# Mutations in a nanobody against the exodeoxyribonuclease 7 small subunit

The target is the small subunit of exodeoxyribonuclease 7 from *Phoenicibacter congonensis*. The site is a mostly helical surface of charged and small nonpolar side chains, beside a loop near the N terminus.

Target sequence: MAEEKETKTFNELYASLEEVINKLEAGNLELEQSLNEYSKGVKIVAELQSKLDASEVMIKELAGEIDKDTDSGSSTISHS

Starting binder, a 112-residue nanobody: EVQLVESGGGLVQAGGSLRLSCVASGINIDDDVLAWYRQPPGNERDWVATIGDYTIEYADSVKGRFTVSRDNAKNTLYLQMNSLEPEDTATYYCWDYLNPIWGQGTLVTVSS

The predicted pose of the binder on its target:
Amino acid sequence: MAEEKETKTFNELYASLEEVINKLEAGNLELEQSLNEYSKGVKIVAELQSKLDASEVMIKELAGEIDKDTDSGSSTISHS
Amino acid sequence: EVQLVESGGGLVQAGGSLRLSCVASGINIDDDVLAWYRQPPGNERDWVATIGDYTIEYADSVKGRFTVSRDNAKNTLYLQMNSLEPEDTATYYCWDYLNPIWGQGTLVTVSS
Repeated sequence: MAEEKETKTFNELYASLEEVINKLEAGNLELEQSLNEYSKGVKIVAELQSKLDASEVMIKELAGEIDKDTDSGSSTISHS
Repeated sequence: EVQLVESGGGLVQAGGSLRLSCVASGINIDDDVLAWYRQPPGNERDWVATIGDYTIEYADSVKGRFTVSRDNAKNTLYLQMNSLEPEDTATYYCWDYLNPIWGQGTLVTVSS
């Protein structure tokens, strides 16, 4: 069986962040509620940043493969 | 003072295993979004794995060989590294996205 934890997509996390921002901007939350929403928002931003870091690694891997394919007949230029 | 201290690195032969630890002090990492990064000699620091409420993800190069976990009672993040390859040689760093500081890292050297 695959892992049971559901990993949210970038778009799902972004929508959740917008929801948090809207609640905070409305200005009607009690202090404790505001702190809880802010904390939730900070965690969502952290998860979004992690997904960008993962995409950066994937892009580096694709760029390496594209360089190989493009150069397969003529050049050995590799990034390092 | 807020510190992240990595440990557990060393010299290991290819095919071997190591378990890295990252102990936090001055902060509570309970339910934080945490990650491992590595910096191979002469290269950039690259993302390796993340553990958070909505995410457990691994770089393709380590998927199936590395496992990230944490023990909130000990305020510690772990990276179990199995089937190590020479390409895994790097200084490994832990990272808390909610308290963005870098530690000194722990060096892992995998010999063939």

Numbering is sequential along each chain and follows no antibody scheme. Residues belong to the binder unless marked as the target's. All structures and binding effects are computed, not measured.

Initially, CDR2 meets target Thr7, Lys8, Leu13, Glu47, Ser50 and Lys51, while CDR3 lies along the target helix from Val42 to Asp53. Each variant is built on the template, the best design so far.

## 1. Positions 56, 57 and 97

With histidine in place of Ile56, tyrosine in place of Glu57 and serine in place of Tyr97, predicted affinity falls. No reliable complex emerges. Tyrosine cannot keep the salt bridge to target Lys51, and serine lacks the ring that covers target Ala46, Gln49 and Ser50, so either loss may contribute.

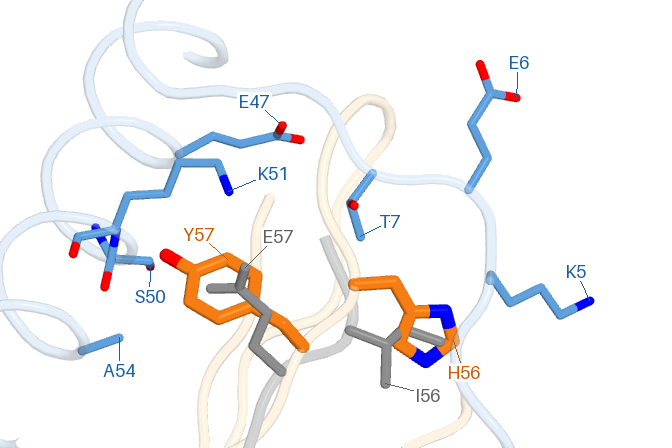
Tyr57 and His56 near target Thr7 and Lys51, with old side chains gray, new ones orange and target residues blue. These views use one predicted model apiece and draw its polar contacts as dashes; a bond that most other predictions lack is treated as absent in the text.

## 2. Positions 31, 52 and 97

Relative to the template, proline in place of Asp31, leucine in place of Gly52 and phenylalanine in place of Tyr97 are predicted to disfavor complex formation. The binding geometry is uncertain, but phenylalanine lacks the hydroxyl needed to hydrogen-bond target Asp53.

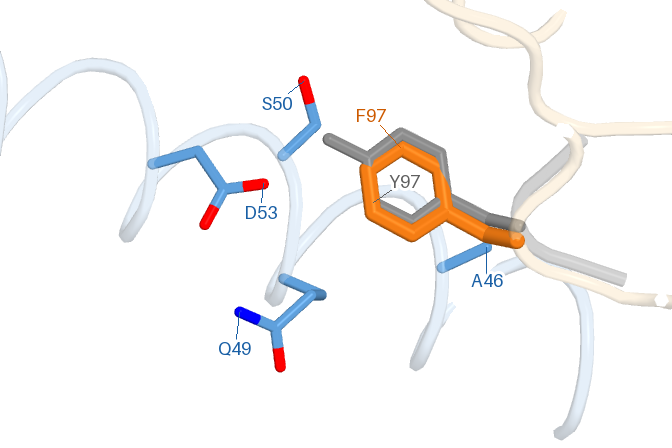
Phe97, overlaid on the template pose, near target Ala46 and Asp53.

## 3. Positions 31, 53 and 57

If tyrosine replaces Asp31, histidine replaces Asp53 and leucine replaces Glu57, the binder is expected to bind worse. It cannot be placed reliably. Removing three carboxylates may weaken attraction to target Lys43 and Lys51.

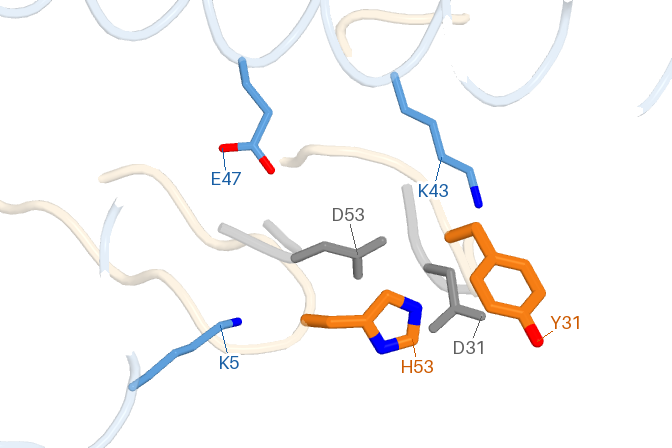
His53 and Tyr31, overlaid on the template pose, near target Lys43 and Glu47.

## 4. Positions 31 and 54

This variant carries glutamine in place of Asp31 and lysine in place of Tyr54. Predicted affinity worsens. The new contacts are unresolved, but the missing ring had rested against target Lys8, Leu13 and Glu47.

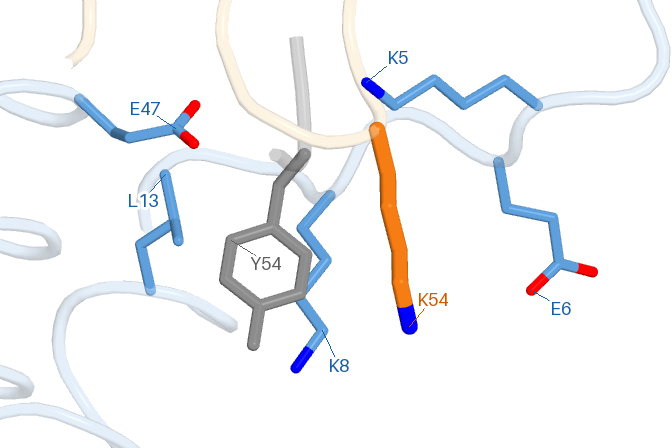
Lys54, overlaid on the template pose, near target Lys8, Leu13 and Glu47.

## 5. Positions 55 and 100

With isoleucine in place of Thr55 and arginine in place of Pro100, predicted affinity rises. Position 55 trades a side-chain hydrogen bond to target Glu47 for packing against it, and keeps its backbone bond. Binder Asp53 gains a salt bridge to target Lys43, and Tyr54 reaches target Ile44, suggesting a better-seated CDR2. Position 100 makes no lasting contact before or after, though an indirect role is possible. Both mutations enter the template.

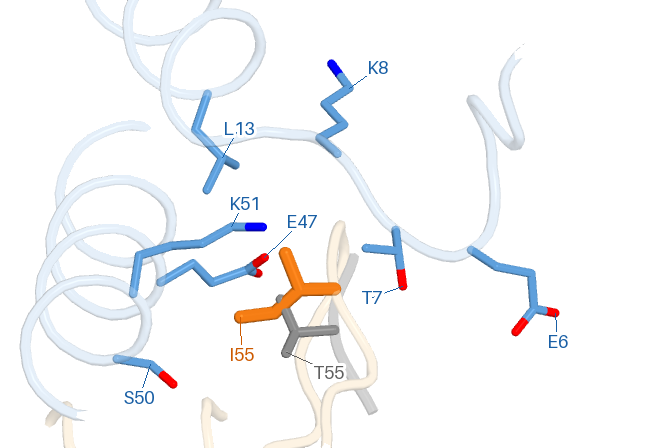
Isoleucine in place of Thr55, near target Leu13 and Glu47.

## 6. Positions 31 and 52

Relative to the new template, tyrosine in place of Asp31 and lysine in place of Gly52 are predicted to strongly disfavor binding. The original residues only graze target Lys43 and Glu47, and no dependable structure results, so contacts do not explain the drop.

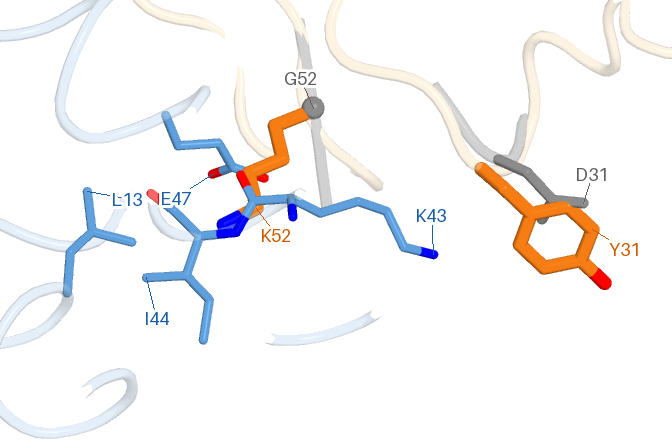
Tyr31 and Lys52, overlaid on the template pose, near target Lys43 and Glu47.

## 7. Positions 31 and 98

If arginine replaces Asp31 and glycine replaces Leu98, binding is expected to be far worse. The complex is poorly defined. Glycine gives up the side chain lying against target Val42 and Lys43, and arginine may repel that lysine.

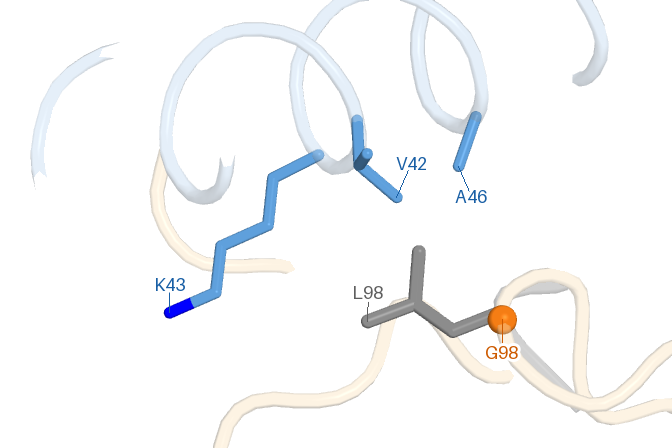
Glycine in place of Leu98, near target Val42, Lys43 and Ala46.

## 8. Positions 52, 54 and 56

The mutations are leucine in place of Gly52, phenylalanine in place of Tyr54 and valine in place of Ile56. Predicted affinity worsens sharply, with no clear binding mode. Two changes are conservative, whereas leucine may crowd target Glu47 or distort CDR2, but their effects cannot be separated.

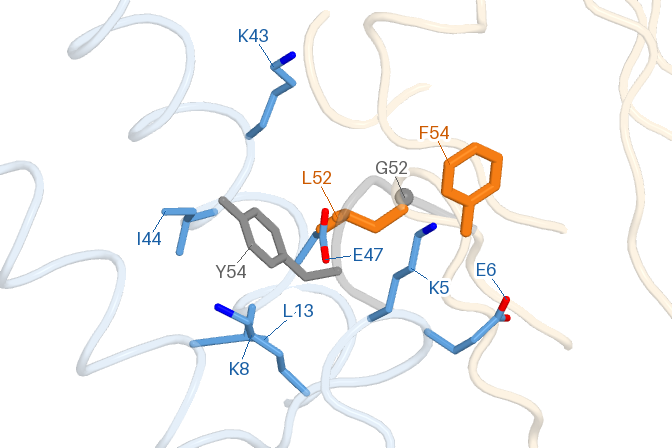
Phe54 and Leu52, overlaid on the template pose, near target Leu13, Ile44 and Glu47.

## 9. Positions 55 and 56

With histidine in place of Ile55 and glutamine in place of Ile56, predicted affinity falls steeply. The isoleucines form backbone hydrogen bonds with target Glu47 and Thr7, and their β-branched side chains may steady this stretch. The variant gives no trustworthy structure to check that idea.

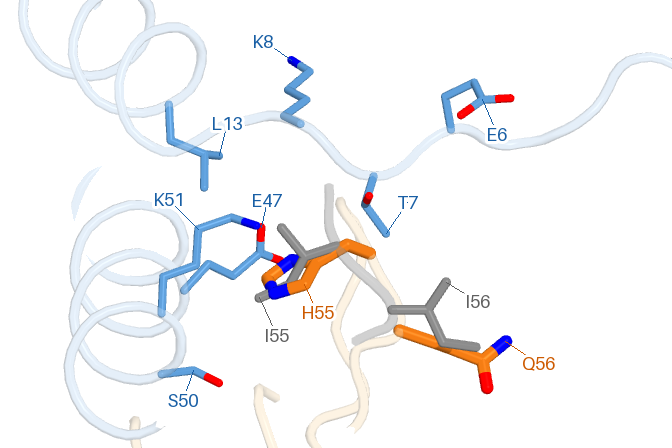
His55 and Gln56 near target Thr7 and Glu47.

## 10. Positions 55 and 98

Relative to the template, threonine in place of Ile55 and glutamate in place of Leu98 are predicted to disfavor association. Thr55 recovers its hydrogen bond to target Glu47, and Glu98 and Asp32 pair with target Lys43, which loses its bridge to binder Asp53. Packing is lost between position 98 and target Val42, position 55 and target Glu47, Val33 and target Lys43, and Tyr54 and target Ile44. The added polar contacts apparently do not compensate.

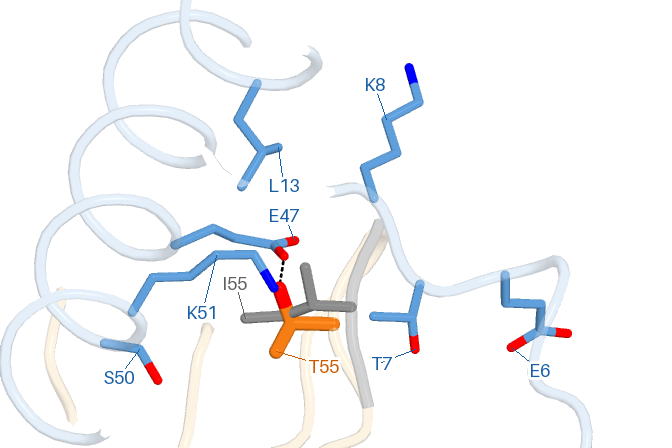
Threonine in place of Ile55, near target Glu47 and Lys51.

## 11. Positions 54 and 98

If phenylalanine replaces Tyr54 and glycine replaces Leu98, much weaker binding is expected. The binder's placement is uncertain. As in variant 7, lost packing against target Val42 and Lys43 is a plausible cause, although the tyrosine hydroxyl may also matter.

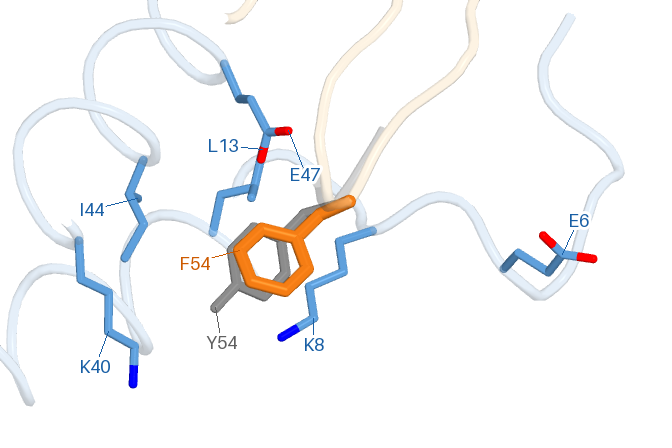
Phenylalanine in place of Tyr54, near target Lys8, Leu13 and Ile44.

## 12. Positions 52 and 97

This variant has asparagine in place of Gly52 and threonine in place of Tyr97. Predicted affinity worsens greatly, and no credible complex results. Threonine is probably too short to span target Ala46 to Asp53 as tyrosine does, while asparagine adds bulk near target Glu47.

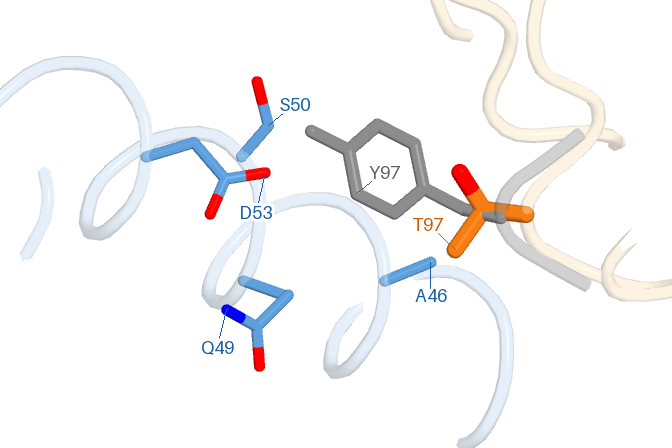
Thr97, overlaid on the template pose, near target Ala46, Ser50 and Asp53.

## 13. Positions 31 and 55

With tryptophan in place of Asp31 and valine in place of Ile55, computed affinity falls. Tryptophan, like aspartate, only brushes target Lys43, and Val33 loses contact with that lysine. Valine keeps the contacts with target Glu47 and adds target Thr7. These small shifts do not clearly explain the decline.

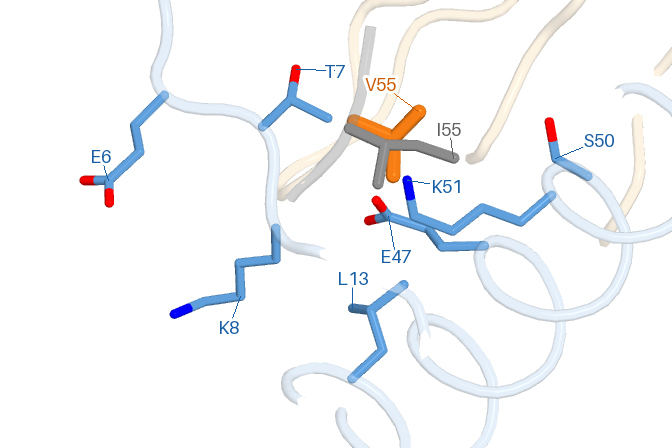
Valine in place of Ile55, near target Thr7 and Glu47.

## 14. Positions 33 and 53

Relative to the template, methionine in place of Val33 and glutamine in place of Asp53 are predicted to strongly disfavor complex formation. The new arrangement is unresolved. Methionine may not fit where valine meets target Lys43, Ala46 and Glu47, and neutral glutamine cannot keep the salt bridge to target Lys43.

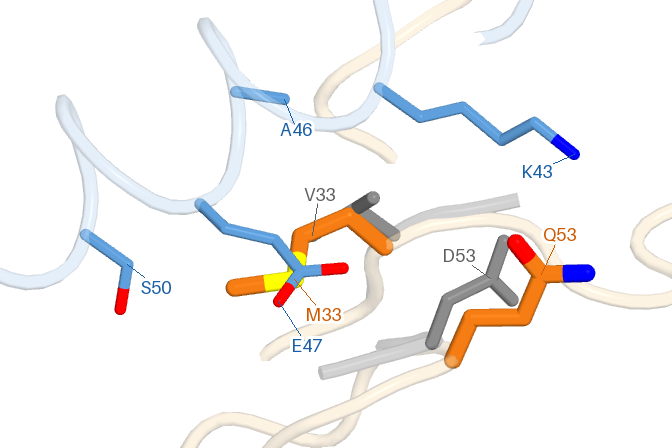
Met33 and Gln53, overlaid on the template pose, near target Lys43, Ala46 and Glu47.

## 15. Positions 54, 55 and 56

If glutamate replaces Tyr54, arginine replaces Ile55 and lysine replaces Ile56, the binder is expected to bind far worse. No settled geometry emerges. Three charges enter a segment that packs against the target, and Glu54 may be repelled by target Glu47.

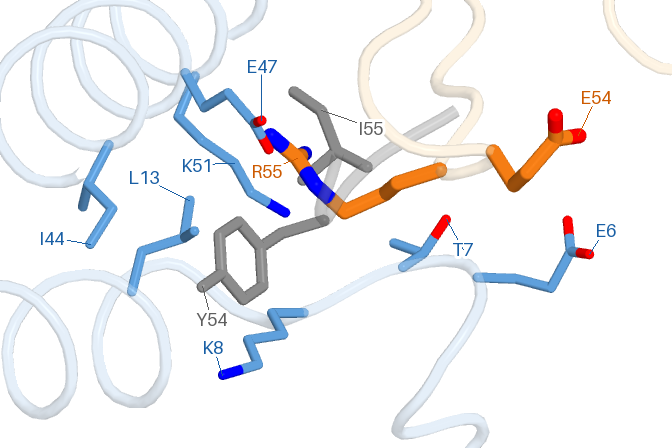
Glu54 and Arg55, overlaid on the template pose, near target Leu13 and Glu47.

## 16. Positions 54 and 98

The mutations are arginine in place of Tyr54 and isoleucine in place of Leu98. Predicted affinity improves. Arginine preserves the backbone bonds at position 54 and the packing against target Lys8, Leu13, Ile44 and Glu47, and adds a salt bridge to that glutamate. Ile98 still covers target Val42 and Lys43. Tyr97 gains packing against target Asp53, while Ile55 loses its backbone bond to target Glu47.

The new bridge plausibly helps, but positive charge is no guarantee, since lysine here was part of the lower-ranked variant 4. Both mutations enter the template.

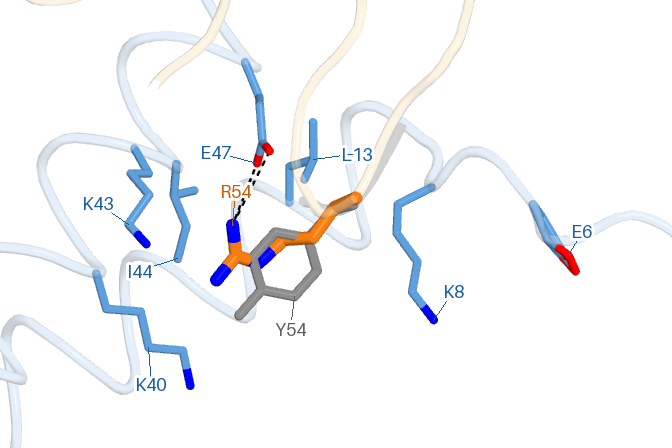
Arginine in place of Tyr54, near target Lys8, Leu13, Ile44 and Glu47.

## 17. Positions 55 and 57

With leucine in place of Ile55 and tyrosine in place of Glu57, predicted affinity falls sharply. Leucine still touches target Glu47. Tyrosine hydrogen-bonds to target Ser50 and Lys51 and reaches target Ala54, but forfeits the salt bridge to that lysine. Arg54 also loses its backbone bond to target Lys8 and its packing against target Lys8 and Leu13, suggesting that CDR2 loosens from the target's N-terminal region.

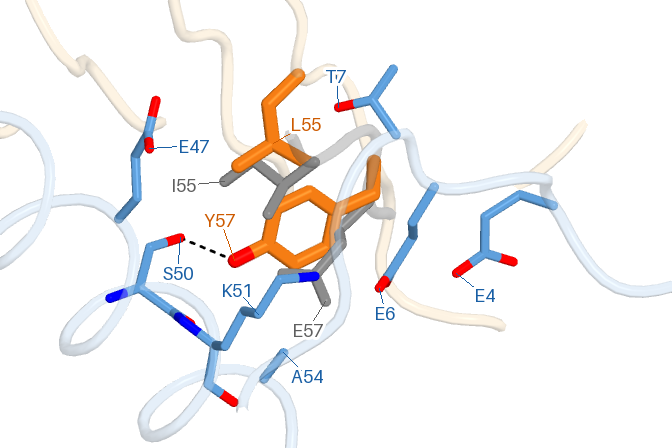
Tyr57 and Leu55 near target Glu47, Ser50, Lys51 and Ala54.

## 18. Positions 32, 57 and 99

Relative to the template, glutamate in place of Asp32, aspartate in place of Glu57 and alanine in place of Asn99 are predicted to favor complex formation. The shorter Asp57 gives up packing against target Lys51 but keeps the salt bridge and adds a hydrogen bond to target Thr7, perhaps securing helix and loop together. Ile98 now also reaches target Ala46. Positions 32 and 99 make no persistent contact but may act indirectly. All three mutations are carried forward.

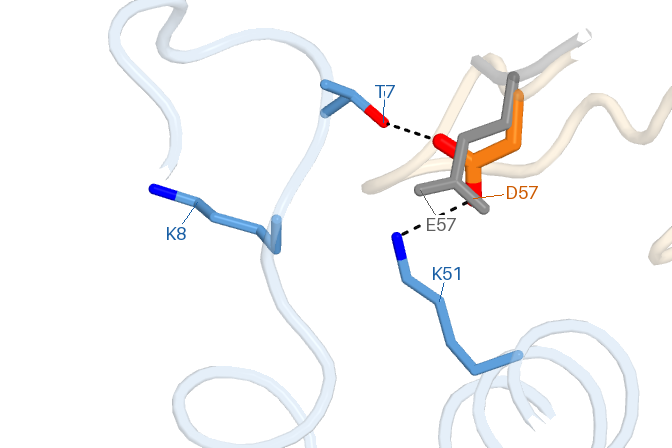
Aspartate in place of Glu57, near target Thr7 and Lys51.

## 19. Positions 55 and 98

If arginine replaces Ile55 and tryptophan replaces Ile98, far weaker binding is expected. The complex cannot be modelled reliably. Arginine puts a charge where isoleucine meets target Leu13 and Glu47, and tryptophan may be too large for the patch formed by target Val42, Lys43 and Ala46.

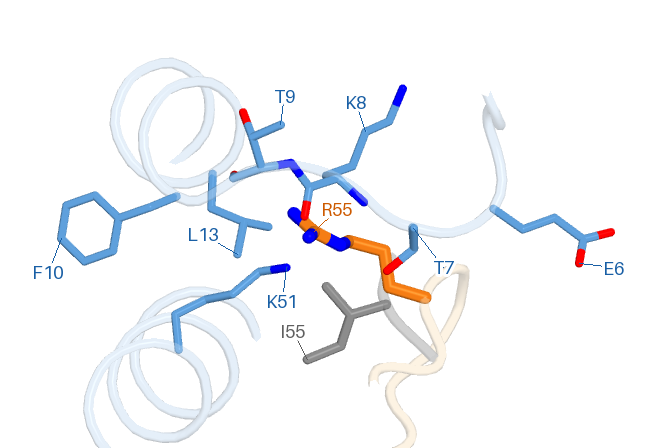
Arg55, overlaid on the template pose, near target Thr7, Phe10 and Leu13.

## The resulting design and the target's preferences

Variant 18 is the best design overall. It is predicted to bind far better than the start, through a confidently modelled interface, and carries Glu32, Arg54, Ile55, Asp57, Ile98, Ala99 and Arg100.

Final sequence: EVQLVESGGGLVQAGGSLRLSCVASGINIDDEVLAWYRQPPGNERDWVATIGDRIIDYADSVKGRFTVSRDNAKNTLYLQMNSLEPEDTATYYCWDYIARIWGQGTLVTVSS

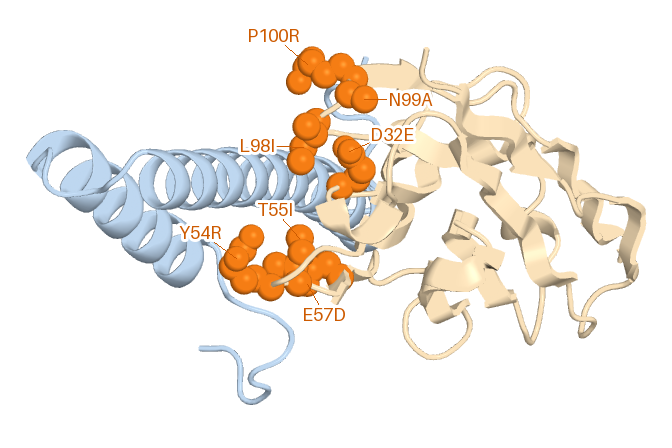
The final complex, with the target pale blue, the binder pale orange and side chains that differ from the start as orange spheres.

Every variant combines mutations, so preferences at single positions are inferences. The predictions favor close packing around target Glu47, flanked by matching charges. In CDR2, this means arginine at 54 to pack and pair with that glutamate, isoleucine at 55, and backbone bonds to target Thr7 and Lys8. Aspartates at 31 and 53 suit target Lys43, and another at 57 suits target Lys51 and Thr7.

Along the helix, the predictions favor compact valine at 33, tyrosine at 97 to pack and hydrogen-bond with target Asp53, and a medium aliphatic side chain at 98. Tyr37, Asp46, Trp47 and Thr50 extend the interface but are untested.

The predictions argue against combinations that enlarge Gly52, remove the acids at 31, 53 or 57, replace Tyr97, or put glycine, glutamate or tryptophan at 98. They also disfavor gaining polar contacts at the expense of existing packing.